Student: What is the target, and where is its site?

Tutor: It is a RelE/ParE family toxin from a type II toxin-antitoxin system of the Parcubacteria group, possibly just one domain. The site is mostly helical, with a neighbouring strand and a short loop.

Student: Here is the target sequence: MFEISFDSRALKDLQTIPRQSALLLSKVLAIMEGNPFAPELRVKKLEDPLVGYRVRKGDYRILFEVVGKKVFVYAIRHRKDAYR

And here is the starting antibody Fv: VH: DVQLQESGPSLVKPSQTLSLTCSVTGDSITNNAWSWIRKFPGNRLEYMGFVFYKGLTVYNPSLKSRISITRDTSKNQYYLDLNSVTTEDTATYYCANGDGDYWGQGTLVTVSA VL: DIVLTQSPATLSVTPGNSVSLSCRASQSVGSALHWYQQKSHESPRLLIKYATTLQSGIPSRFSGSGSGTDFTLSINSVETEDFGMYFCQQSGKQPDTFGGGTKLEIK

In silico complex, binder last:
């Protein structure tokens, strides 16, 4: 199982998440605990200057890095703002 | 079916902490987001905040310094703590699931000396 | 915060007639606008989710329309069980906010 942790920026991003979106994101995070690259997540590698990977669910994107068995979520963005 | 029930004191003194419990049956609290909403005299509703994935929370900024929402997955309950209450916190308090499909019946909490 | 303005504040109607309730947002919420009914001494009941989606168990005489800033809840042929308060609620931008409500009462 992977340990998921959040950057302080990502915690601040969570303050903008509608409650319905929080349910969708919770399901994604639970899958990431098993395998952050699970096929159903359709993970994409981010292009420079962005680092790491992203998962899309509904209106939101989870931006993360993986080191060993640790997933580090550094941003949660609305799809209109995902790469700002 | 999912059922929610608020419990806690109906009277709290100013400056104290208002503490409420929501008991959930028919679903695991790990499967959803769980909210607190309050209705003031005069029919004004305020969304207070919610708890979701592994206890992460989102709070209304107007309450951020005073509010705490927590959960106990072994009891299938979640909680509201509102610190330093004043008479302006007198309201009917509701728990609800994240989609708003299921609400508790509400509990009136009066803040009075 | 996004302010939701509901009008009218009170709407008197004879059963059998149709009504429309307005909710206007101070800025766009896209389709993230929801409608609740609350009768005396009851909890809010979700009627419409995301502006137009009628919830299971809600009579088909209820419908919702609109997007962005202007939203409408319509009740075709009002029945006596429909009297009570109606609130809109937005989830497009934190914090979630509610409108001030429209009281639907018998004429």

How should I read the results?

Tutor: All structures and outcomes are computed, by comparing predicted interfaces, and none is measured. HC and LC mark the antibody's heavy and light chains, each numbered sequentially.

Student: What does HC G to L at position 98 do?

Tutor: This mutant scores far below the starting design. In CDR-H3, leucine keeps glycine's backbone hydrogen bond to target R19 and adds packing against R19 and L23. However, HC Y47 loses its contact with R19, and LC Q94 its hydrogen bond to target Q15. The contacts don't clearly explain so large a drop.

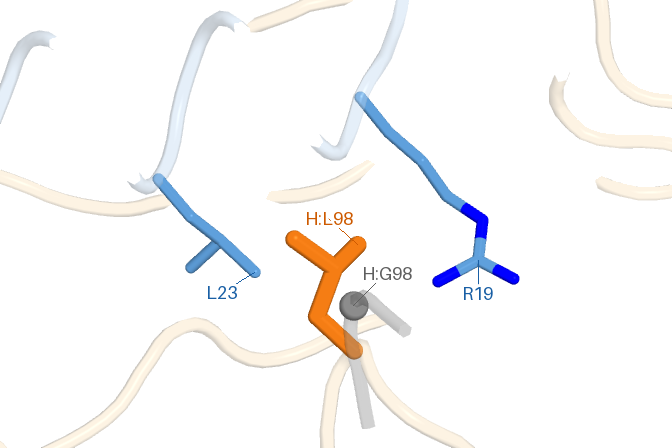
HC G to L at position 98 beside target R19 and L23, with the old residue gray, the new one orange and the target blue. The close-ups each come from a single predicted structure, whose polar contacts are dashed; only those that persist from model to model count as bonds in the text.

Student: And HC Y to H at position 53?

Tutor: The calculation disfavors it. This CDR-H2 tyrosine lies against target F6, S26, L29 and E33, and hydrogen-bonds to E33. Histidine keeps all but the F6 contact, so its smaller, more polar ring may cover this partly hydrophobic patch less well.

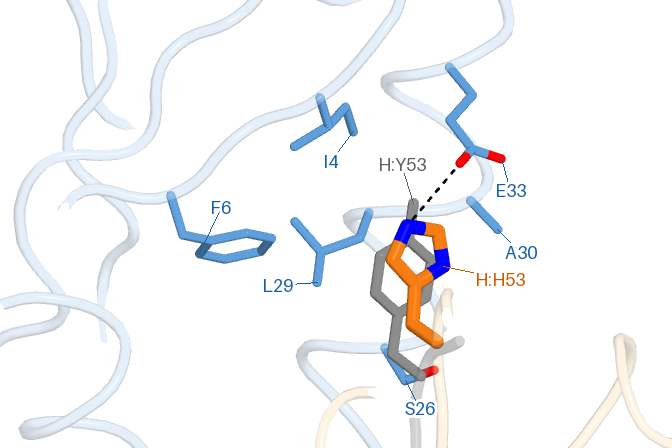
HC Y to H at position 53, with target F6, S26, L29 and E33.

Student: What about HC Y to R at position 53 with LC S to P at position 91?

Tutor: The modelled interface deteriorates sharply. HC Y53 had covered the patch around target L29, while LC S91, in CDR-L3, only grazed target P18 and Q20. The mutant cannot be placed reliably, and neither mutation can be blamed alone.

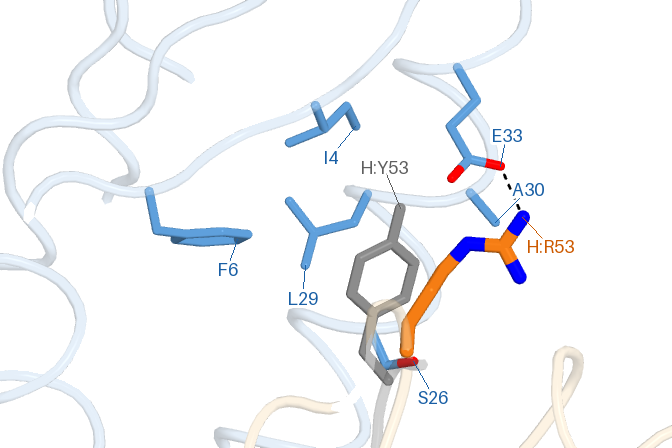
HC Y to R at position 53, with target F6, S26, L29 and E33.

Student: How does HC S to D at position 35 fare with LC S to R at position 91?

Tutor: It scores about level with the start, which remains the current lead. Both serines hardly touched the target. The CDR-H1 aspartate forms a salt bridge with target R19, but the new arginine puts a positive charge near that same residue. Attraction and repulsion may cancel.

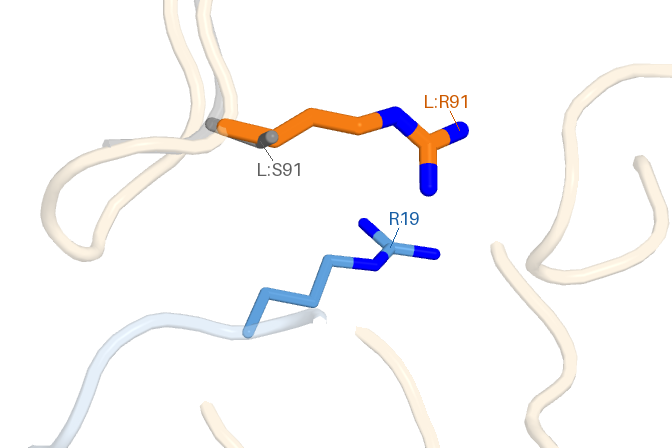
LC S to R at position 91 near target R19, with the old binder overlaid on the new pose.

Student: What happens with HC F to Y at position 50?

Tutor: The calculation shows no real preference. This CDR-H2 phenylalanine rests on target R19 and A22. Tyrosine keeps only R19, and its hydroxyl gains no hydrogen bond, so phenylalanine stays.

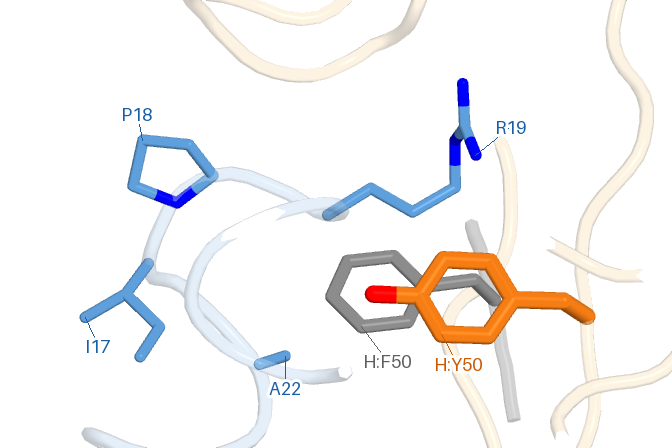
HC F to Y at position 50, with target R19 and A22.

Student: And HC F to W at position 52 with HC Y to T at position 53?

Tutor: The pair is strongly disfavored. HC F52 had sat against target L14 and A22, with HC Y53 covering the adjoining patch, and now no dependable pose emerges. Enlarging one ring while removing its neighbour may spoil the fit of CDR-H2.

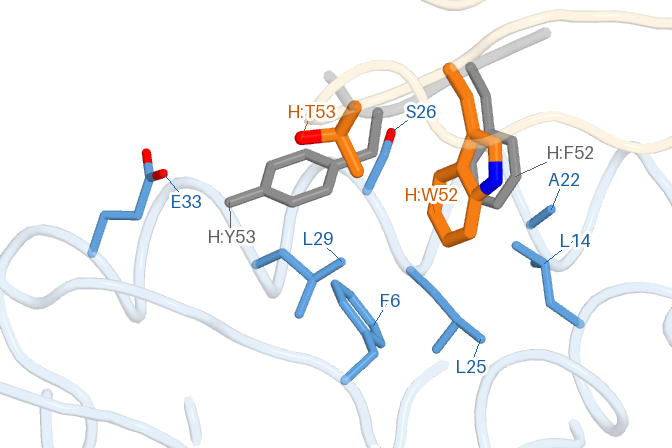
HC F to W at position 52 and Y to T at position 53, with target F6, L14, A22, L29 and E33.

Student: What does LC D to E at position 96 do?

Tutor: The modelled interface improves, and this mutant becomes the current lead. In CDR-L3, glutamate keeps aspartate's salt bridge with target R19 and also packs against it. The extra methylene probably gives a closer fit, even though LC Q94 loses its hydrogen bond to target Q15.

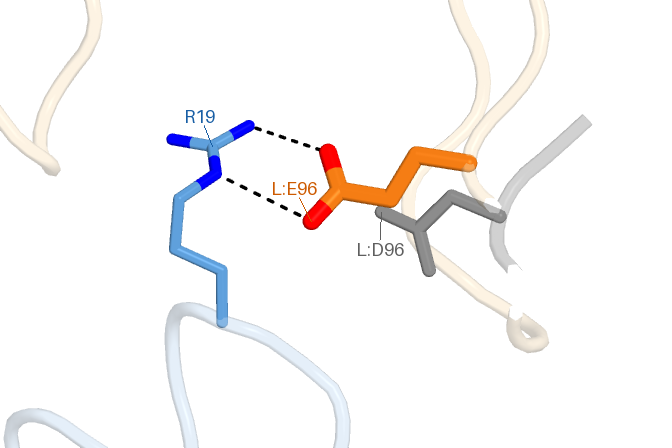
LC D to E at position 96, beside target R19.

Student: What about HC F to I at position 52 with HC Y to Q at position 53?

Tutor: They score much like the current lead and are not kept. Isoleucine holds target A22 and trades L14 for S26, while glutamine retains only S26 from tyrosine's patch. HC V58 now reaches target L14 and HC K54 packs against target E33, which may compensate for the missing rings.

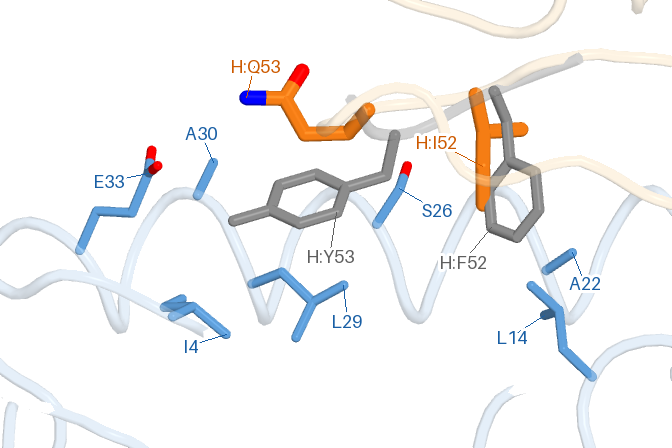
HC F to I at position 52 and Y to Q at position 53, with target L14, A22, S26, L29 and E33.

Student: And HC Y to S at position 53 with LC E to T at position 96?

Tutor: This mutant falls far below the current lead, and its placement is uncertain. It gives up both the ring over target F6 and L29 and the acid paired with target R19. Either loss could be responsible.

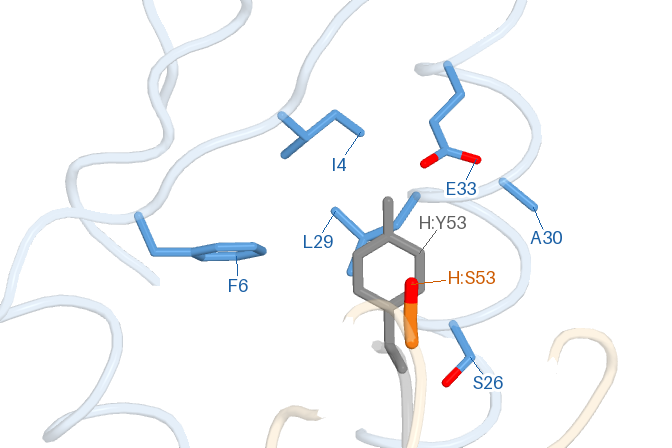
HC Y to S at position 53, with target F6, S26, L29 and E33.

Student: How does HC K to H at position 54 fare?

Tutor: The modelled interface is about as good as before, so lysine stays. Its salt bridge from CDR-H2 to target E33 becomes a histidine hydrogen bond, suggesting that a polar partner serves here without a full charge.

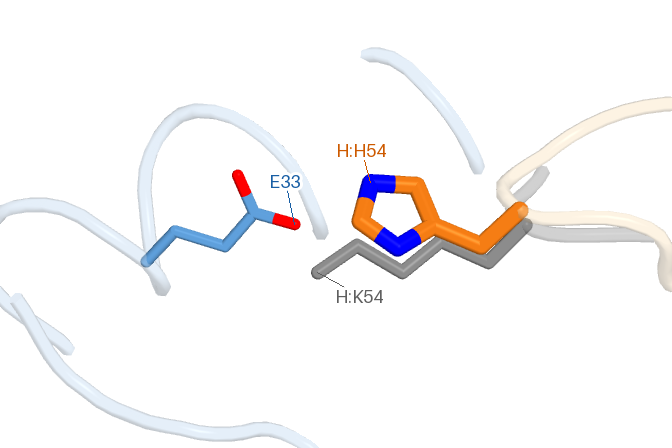
HC K to H at position 54, beside target E33.

Student: What about HC Y to P at position 53?

Tutor: The calculation disfavors it heavily. No trustworthy pose replaces the one in which tyrosine spans target F6 to E33. Proline has little reach and restricts the backbone, so it may both uncover the patch and distort the loop.

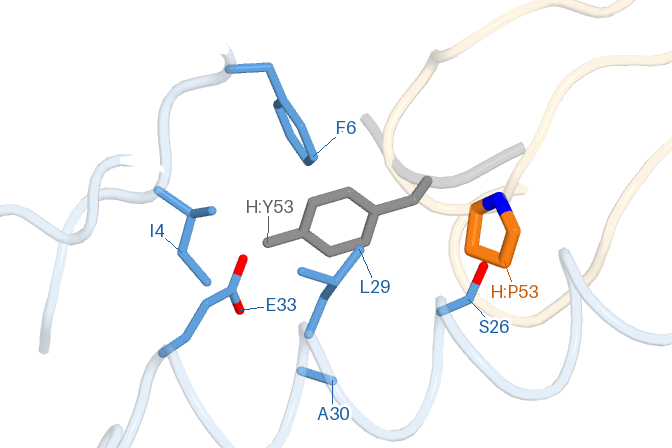
HC Y to P at position 53, overlaid on the earlier pose, with target F6, S26, L29 and E33.

Student: What does HC G to L at position 98 do in the current lead?

Tutor: Here it is favored and carried forward. As before, leucine keeps the backbone hydrogen bond to target R19 and adds packing on R19 and L23, while HC Y47 and F50 lose contacts with R19. The only sequence difference from the earlier mutant is LC E96. Perhaps that longer acid holds the arginine in a way that accommodates leucine. A mutation's value can depend on its neighbours.

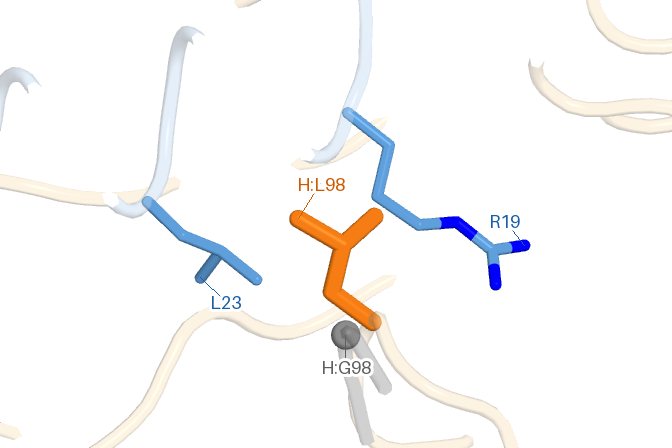
HC G to L at position 98, with target R19 and L23.

Student: And LC S to K at position 91?

Tutor: The modelled interface deteriorates greatly. The serine lies against target R19 in the current lead, and with lysine the pose becomes unreliable. Charge repulsion is plausible: the earlier arginine here was tolerated, but it came with an added acid.

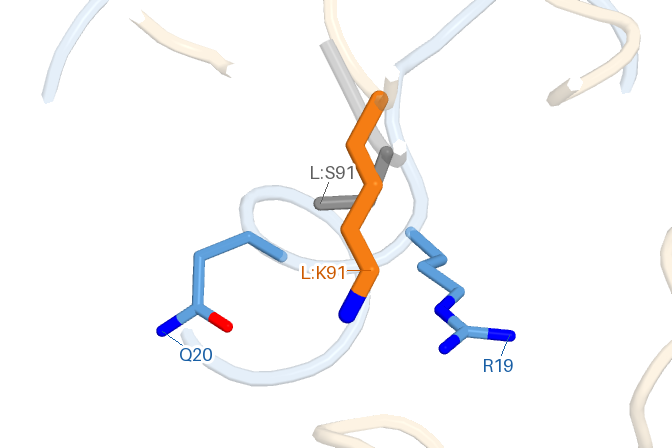
LC S to K at position 91, with target R19 and Q20.

Student: What about HC L to Y at position 98 with LC G to L at position 92?

Tutor: Together they score far below the current lead. Tyrosine still touches target R19 and L23 but loses the backbone hydrogen bond to R19. In CDR-L3, leucine only brushes target P18, as glycine did. The ring may be too bulky, or the light-chain loop may need glycine's flexibility.

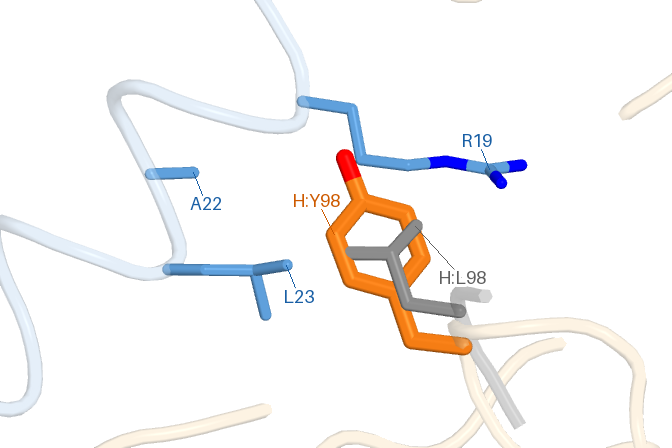
HC L to Y at position 98, with target R19, A22 and L23.

Student: How does HC Y to F at position 53 fare with HC G to D at position 100?

Tutor: The calculation favors the pair, which gives the new current lead. Phenylalanine keeps target S26 and L29 and gains A30, giving up F6 and E33. Position 100, in CDR-H3, makes no lasting target contact before or after. HC A33 now meets target R19 and L23, and HC F50 regains R19, while HC L98 loses L23 and its backbone hydrogen bond. The interface seems to resettle, and neither mutation can take sole credit.

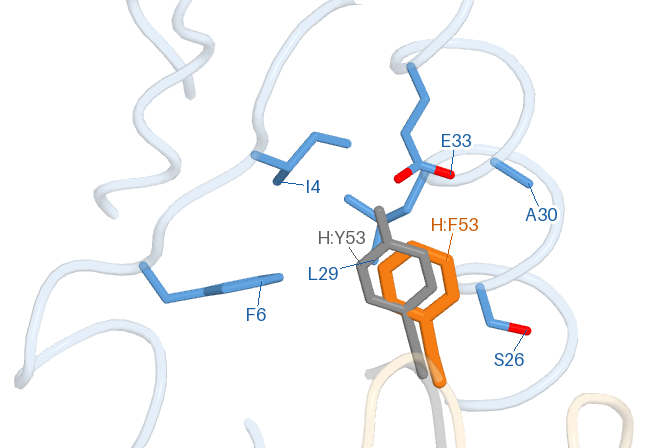
HC Y to F at position 53, with target F6, S26, L29, A30 and E33.

Student: And HC F to W at position 50 with HC T to A at position 57?

Tutor: That mutant scores below the current lead. Tryptophan touches target R19 and A22 as phenylalanine did, and alanine keeps threonine's backbone hydrogen bond to target Q15. Elsewhere in CDR-H2, HC L56 moves from target F6 and L14 to L11, and HC Y59 loses its hydrogen bond to Q15. Either mutation might shift the loop.

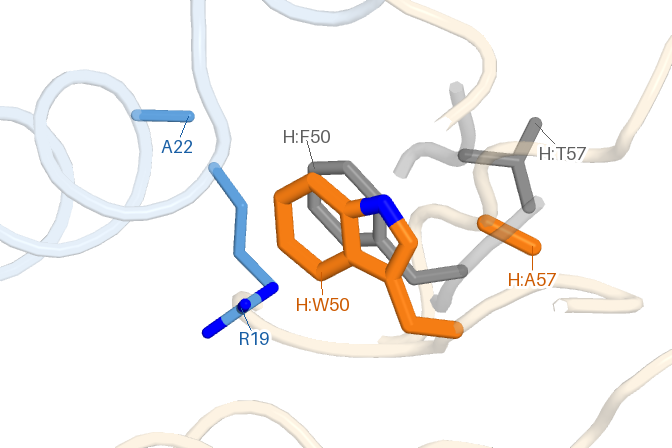
HC F to W at position 50 and T to A at position 57, with target R19 and A22.

Student: What about HC F to Y at position 53 with HC D to E at position 99?

Tutor: The modelled interface neither improves nor deteriorates appreciably, so neither is kept. Tyrosine recovers target F6 and the hydrogen bond to E33 but leaves A30. In CDR-H3, glutamate preserves aspartate's salt bridge to target R19 and contact with L23, adding packing on R19. These extra contacts bring no clear net gain.

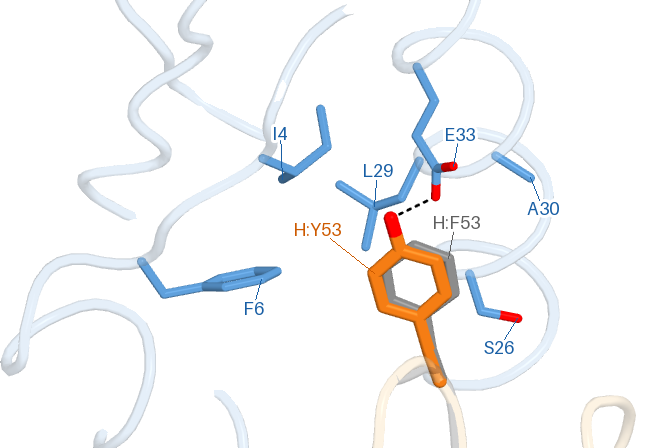
HC F to Y at position 53, with target F6, S26, L29, A30 and E33.

Student: Which design is best overall?

Tutor: The one carrying LC E96 with HC F53, L98 and D100. It scores far above the start, with a confidently predicted interface: VH: DVQLQESGPSLVKPSQTLSLTCSVTGDSITNNAWSWIRKFPGNRLEYMGFVFFKGLTVYNPSLKSRISITRDTSKNQYYLDLNSVTTEDTATYYCANLDDDYWGQGTLVTVSA VL: DIVLTQSPATLSVTPGNSVSLSCRASQSVGSALHWYQQKSHESPRLLIKYATTLQSGIPSRFSGSGSGTDFTLSINSVETEDFGMYFCQQSGKQPETFGGGTKLEIK

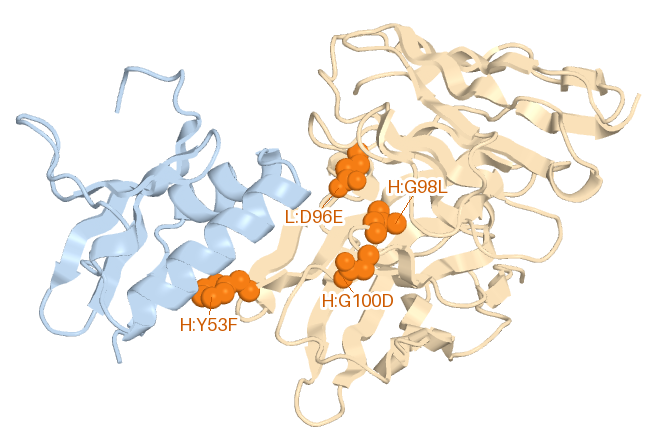
The final complex, with the target pale blue, the binder pale orange and side chains that differ from the start as orange spheres.

Student: So what does this target want from a binder?

Tutor: The predictions favor surrounding target R19 with acids, LC E96 and HC D99, and with nonpolar side chains, HC A33, F50 and L98. That leucine helps only once LC E96 is present.

Along the patch formed by target L14, A22, S26 and L29, they favor phenylalanine at HC 52 and phenylalanine or tyrosine at HC 53, although the isoleucine and glutamine pair is tolerated. HC L56 covers target F6 and L14, lysine or histidine at HC 54 suits target E33, and HC 57 to 59 and LC Q94 hold the stretch from target Q15 to I17.

They argue against an uncompensated positive charge at LC 91, and against proline or histidine at HC 53. Larger rings at HC 50, 52 or 98 and very small side chains at HC 53 also look risky, though that evidence comes mostly from paired mutations.